Substitutions in a minibinder against a Bacillaceae response regulatory domain-containing protein

Target sequence: MDILKIVVADDDASSRILLHHFIRFLPQYKVVGEAISGEEFVRLVLEEKPDIALVDIKMPDLDGMEAVKICKQSLPALQVIFTTGYDEFAVKAFEIAATDYIVKPIERTRLFHALEKARKLIELSRQDHLSIKTKNKRLGIKSHNSILFLPMEDILFVEKESRKTVIHTANERYETTEPLNKMENKLDDYFFKTHRSYIVNLKKIVKIEPAGETYLAHFINSHKVAYISKLKINEVQKKILHIHEFHL

Starting binder sequence: DEIDELFELLDEIERLARGASRRGRLMRLVRELRRQFRRIIRRLEDLNDSIERMVAQLIFIWSEVKRHRPPSEEVERFNRRFVDTIRRILDRLQ

The predicted pose of the binder on its target:
Amino acid sequence: MDILKIVVADDDASSRILLHHFIRFLPQYKVVGEAISGEEFVRLVLEEKPDIALVDIKMPDLDGMEAVKICKQSLPALQVIFTTGYDEFAVKAFEIAATDYIVKPIERTRLFHALEKARKLIELSRQDHLSIKTKNKRLGIKSHNSILFLPMEDILFVEKESRKTVIHTANERYETTEPLNKMENKLDDYFFKTHRSYIVNLKKIVKIEPAGETYLAHFINSHKVAYISKLKINEVQKKILHIHEFHL
Amino acid sequence: DEIDELFELLDEIERLARGASRRGRLMRLVRELRRQFRRIIRRLEDLNDSIERMVAQLIFIWSEVKRHRPPSEEVERFNRRFVDTIRRILDRLQ
């Protein structure tokens, strides 16, 4: 994991010195800037785009909580750890989705715990972003008098059936008048045109078997099958091996 | 030694707290902190960890006293001394 960038906002010089002292023991973090006011903090965050902000709630010009609200409009993934001399500010920090807050005096183990929590949330957010990108992508299709948004992860294959294009999931079929070649342009790169009449989700294939002059693709938990032409079979097998290596 | 310096800082913070608003509350905090300093020193812990904890406590109490005193040249002079002393002590703990 790359070194995480920290910005420190506190108007007290001794507090900043103490935070630097603690952080220099942790090679996974680097302080990239300091601010002594809320306005300076906002400018620094927008310029440096840090991963973590250590923010004193009480600063003289702009409230630390208000400054963080402004920053999160541009950097919603910013992990914020507040420092405070009073427990009563904890409720407000929760309202702005702070990662943690530390009641002063700042102790080494408490700061390290808060930083590790931020690091884990950043790592999880990066994993969820990749998962959401691949899992939440949708195929928009026109069907009768409505528009359907189908999760691409649920699609097994798309086939041309006479004058209609049919999108198959494990348990359903959806019809559209949009042509198969238009569907190919809308689908992610793990969909592959395996036959003149089929576009197949290669991530969903569990078995390929010969069937005369063609091949049949089978899918987990479904009796539906899709054809793979003789011309395409070698490329399909190569692509499936690449997909599985990437995910391992 | 660093412990003696930290007690000297606490003594000065206590003196300045007597001129602050909320003096009663601040004086209770100073007394509690002095008890904690004695407790920290009595434990057979790493000396550097003890100094580090005492420094964090002094930073907290001094920030509270500063907030509740009117600005003055005396407060500013001590703050510069406090910051310099804290920086030097923490640099030695590496």

The third and fourth helices of the 94-residue binder lay against a target helix running from A13 to F25 and a loop bearing K104 and P105. On the target, nonpolar I17, L18 and F22 were bordered by charged residues, including D12, R24 and R108. All structures and binding outcomes described here were computed, and none was tested by experiment.

The first mutant changed D to E at position 49 and S to K at position 63. Binder D49 had grazed target R108, and S63 had no stable partner. Against the starting design, the mutant won on predicted affinity and became the baseline. E49 still only grazed R108, whereas K63 formed salt bridges with target D10, D11 and D56 and touched D12. This acidic cluster plausibly suited a lysine despite the nearby target K104, although neither substitution was tested alone.

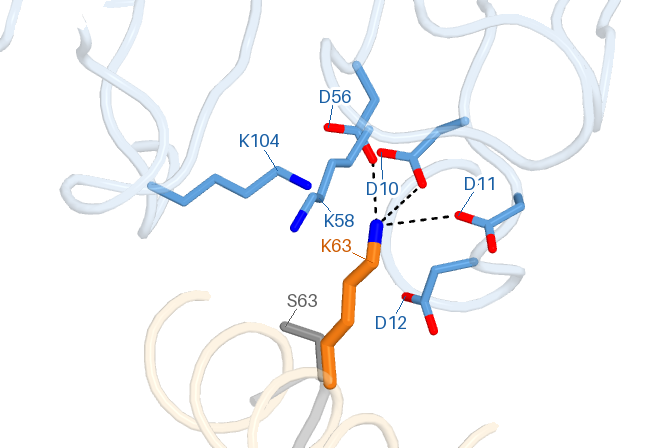
S to K at position 63, with the old side chain in gray, the new in orange, and target residues including D10, D11 and D56 in blue. Each close-up shows one of several predicted models, with close polar atoms joined by dashes; a bond that most other predictions lack is treated as absent in the text.

The next mutant changed L to Y at position 29, which had no steady contact, and A to I at position 56, which had brushed target L18, P105 and I106. The computed binding call was a loss. Y29 skimmed P105 and I56 pressed against L18, F22 and P105, but binder E52 and Q57 lost their packing against target H21 and P105, respectively. Added bulk may have displaced these neighbors.

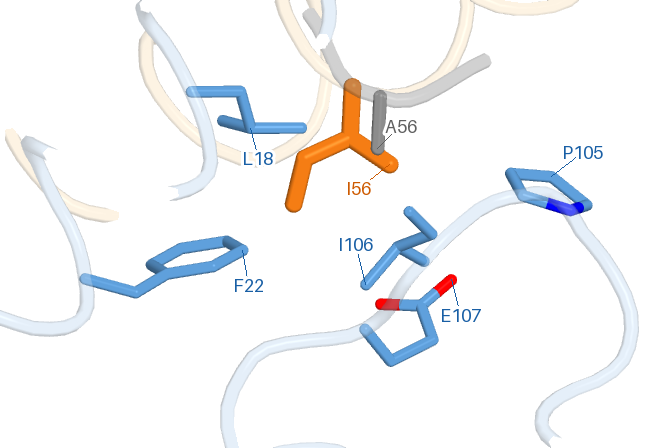
A to I at position 56, with target L18, F22 and P105.

I to M at position 59 was paired with Q to V at position 94. Binder I59 had rested on target S14, S15 and L18, while Q94 lightly touched R24 and F25. Compared with the baseline, this binder showed a large loss of predicted affinity. M59 kept the same partners and V94 met R24, but binder F60 lost target K104, and K63 lost its bridges to D10 and D11. The longer methionine may have shifted the third helix.

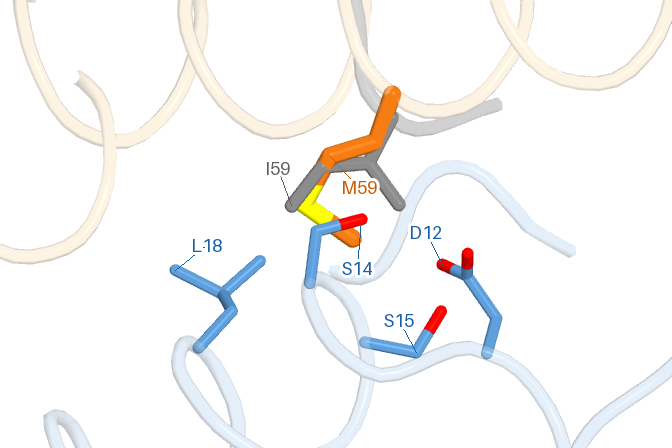
I to M at position 59, with target S14, S15 and L18.

Another mutant changed Q to R at position 57, which had lain against target P105, and K to R at position 66, which had a salt bridge to target D12. The binder was now predicted to bind more readily, and it became the baseline. Both contacts persisted, R57 added a salt bridge to target E107, and binder Q94 settled against target R24. The new charge pair was a likely contributor.

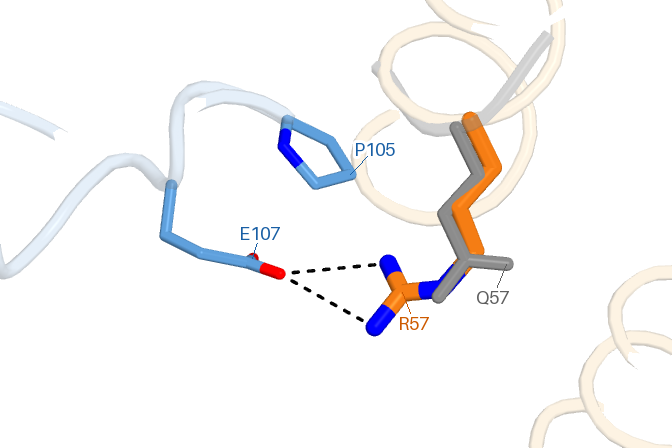
Q to R at position 57, with target P105 and E107.

R to S at position 53 accompanied R to Q at position 66. Binder R53 had grazed target E107, and R66 had paired with D12. The predicted effect on binding was roughly neutral, and the baseline was kept. S53 hydrogen-bonded to E107, while Q66 scarcely reached D12. Either the D12 bridge mattered little or the new bond offset its loss.

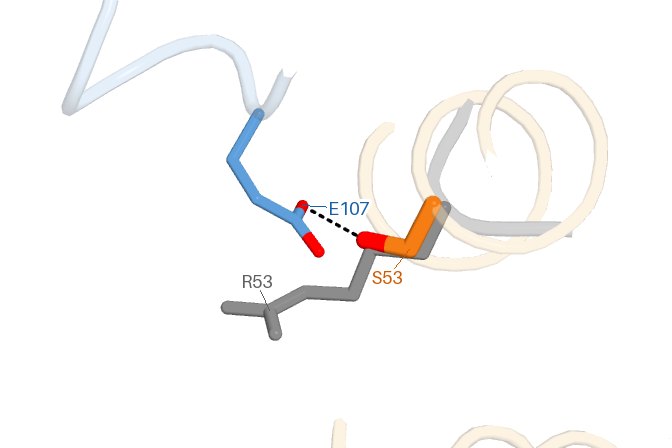
R to S at position 53, with target E107.

E to L at position 52 was combined with R to N at position 66. Binder E52 had hydrogen-bonded to target H21, lain against H21 and F22, and paired with R108, while R66 bridged to D12. The mutant lost to the baseline on modelled affinity. L52 retained only F22, N66 had no stable partner, and the binder's C-terminus lost contacts with H21 and R24. A new bridge from binder E49 to R108 apparently could not replace the missing polar interactions.

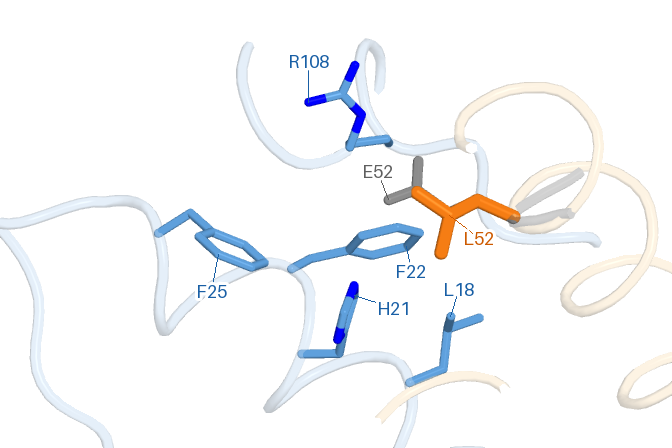
E to L at position 52, with target H21, F22 and R108.

Next came I to L at position 59, which had contacted target S14, S15 and L18, and R to H at position 67, which had sat near the like charge of target K58. The predicted result was a loss in binding. H67 made no lasting contact, L59 no longer reached S15, and binder K63 came away from target D12. Easing charge repulsion would ordinarily help, so leucine's different branching was the likelier cause.

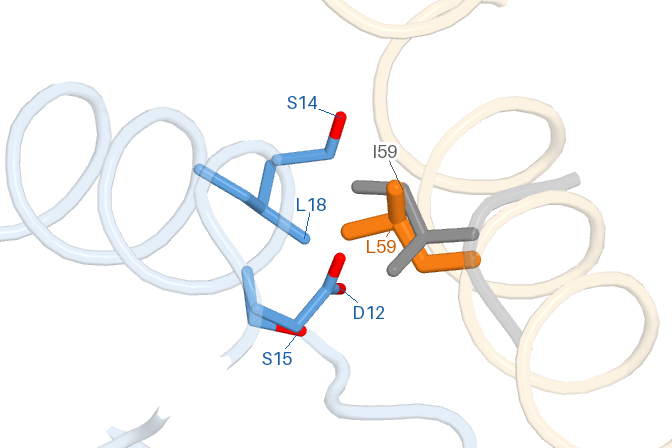
I to L at position 59, with target S14, S15 and L18.

F to Y at position 60 was made with F to L at position 82. Binder F60 had leaned on target K104 and P105, and F82 on S14. Relative to the baseline, computed affinity fell sharply. Y60 kept the same partners, while L82 only brushed S14. Reduced packing or a poorly accommodated hydroxyl may have contributed, but the contacts did not explain so large a loss.

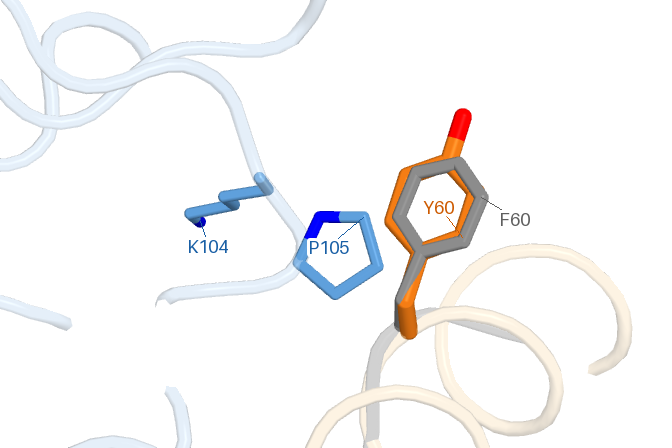
F to Y at position 60, with target K104 and P105.

A further mutant changed I to Y at position 59 and Q to D at position 94. Binder I59 had sat against target S14, S15 and L18, and Q94 had hydrogen-bonded to H21 and R24. The binder was now expected to bind far less readily. It could not be placed reliably on the target, so its contacts were unknown. Tyrosine may have been too large for the space.

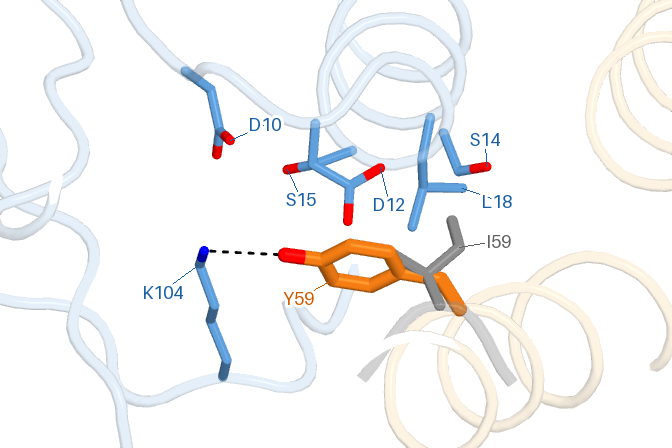
I to Y at position 59, with target S14, S15 and L18.

F to E at position 60, which had covered target K104 and P105, was joined by I to N at position 86, which had skimmed target S14 and I17. The computed call on binding was strongly unfavorable. E60 kept the same partners and N86 hydrogen-bonded to S14, but binder R57 lost its bridge to E107, and K63 those to D10 and D11. An added carboxylate may have disturbed these pairs, or asparagine may have loosened the binder's own packing.

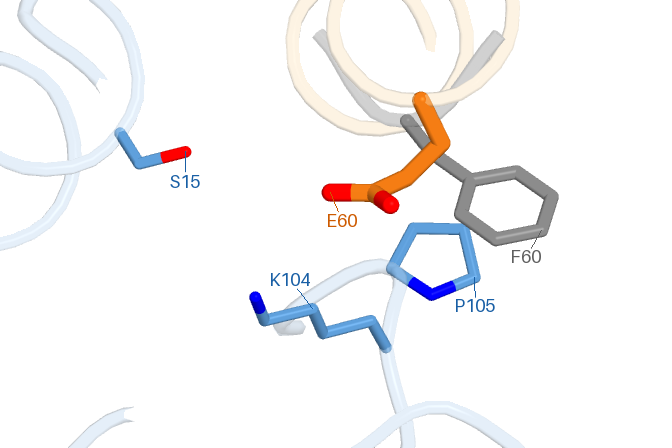
F to E at position 60, with target S15, K104 and P105.

I to E at position 59 was tried with V to F at position 83. Binder I59 had touched target S14, S15 and L18, and V83 had touched A13. The mutant lost heavily to the baseline on predicted affinity. No dependable bound arrangement emerged. Burying a charge beside L18 and crowding A13 were both possible causes.

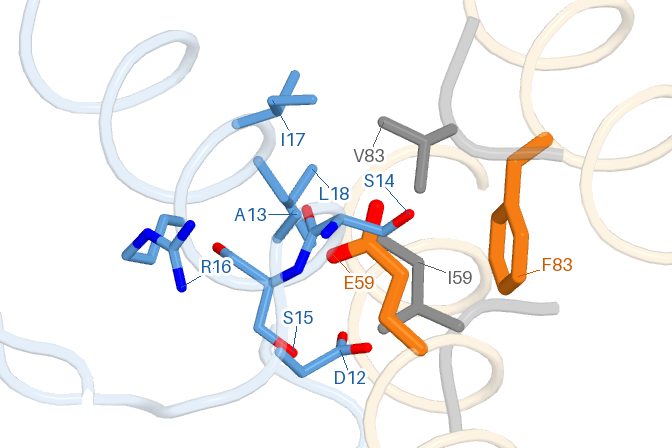
I to E at position 59 and V to F at position 83, laid onto the baseline's pose, with target A13, S14, S15 and L18.

R to V at position 67 came with L to Q at position 90. Binder R67 had lain near target K58, and L90 against I17, L18 and H21. The modelled binding call was a large loss. V67 had no steady partner, Q90 lost I17, and binder E52 and Q94 loosened their hold on H21. A polar amide probably suited this largely nonpolar patch poorly.

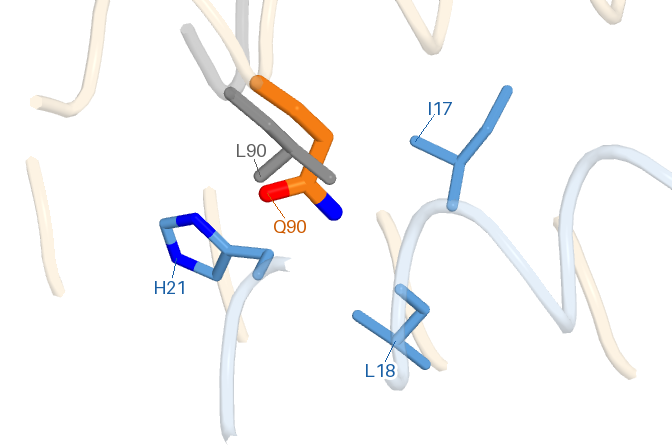
L to Q at position 90, with target I17, L18 and H21.

K to S at position 63 and R to K at position 66 restored the starting residues there. Binder K63 had bridged to target D10, D11 and D56, and R66 to D12. This binder showed essentially no change in predicted affinity, and the baseline was retained. K66 kept the D12 bridge, while S63 made no stable contact. The K63 bridges thus appeared dispensable in this background, perhaps because desolvation and repulsion from target K104 offset them, and their loss was a doubtful explanation for earlier declines.

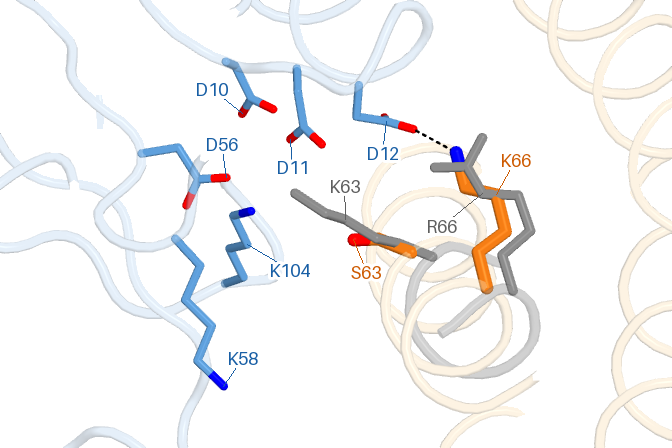
K to S at position 63 and R to K at position 66, with target D10, D11, D12 and D56.

E to W at position 52 was paired with F to M at position 60. Binder E52 had engaged target H21, F22 and R108, and F60 had engaged K104 and P105. The binder was predicted to bind about as before, and the baseline stood. W52 kept the H21 hydrogen bond and spread across H21, F22, F25 and R108, binder E49 took over the R108 bridge, and M60 preserved the loop contacts. The added packing may have balanced contacts lost by binder L93 and Q94.

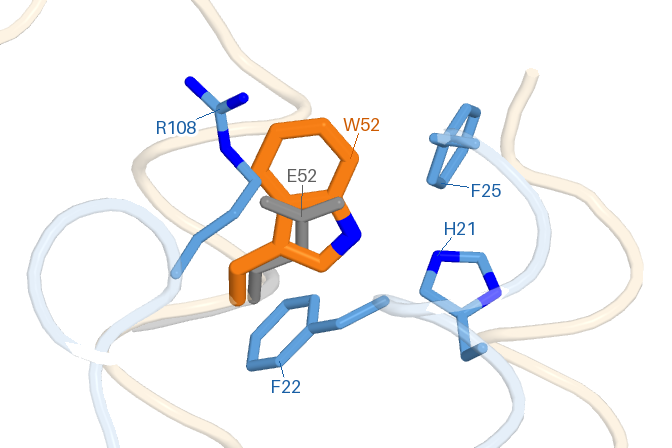
E to W at position 52, with target H21, F22, F25 and R108.

The best design carried D to E at position 49, Q to R at position 57, S to K at position 63 and K to R at position 66. Its predicted binding was far better than that of the starting design, and its interface was modelled with confidence.

Final binder sequence: DEIDELFELLDEIERLARGASRRGRLMRLVRELRRQFRRIIRRLEDLNESIERMVARLIFIWKEVRRHRPPSEEVERFNRRFVDTIRRILDRLQ

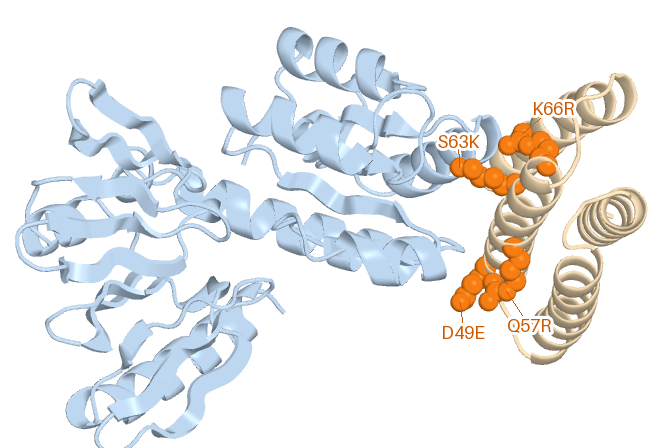
The final complex, with the target in pale blue, the binder in pale orange and side chains that differ from the start as orange spheres.

Because substitutions came in pairs, preferences at single positions remained inferences. The predictions favored a closely fitted nonpolar center, with binder I59 on target S14, S15 and L18, L90 on I17, L18 and H21, F82 on S14, and phenylalanine or methionine at position 60 on K104 and P105. At the rim, they favored arginine at position 57 facing target E107, and a side chain at position 52 able both to pack and to hydrogen-bond with target H21. Positive charge at binder positions 63 and 66 suited the target's acidic patch, but neither charge appeared essential. The predictions went against mutants that replaced I59, even conservatively, added bulk at position 56 or 83, or put polar groups at position 60, 86 or 90.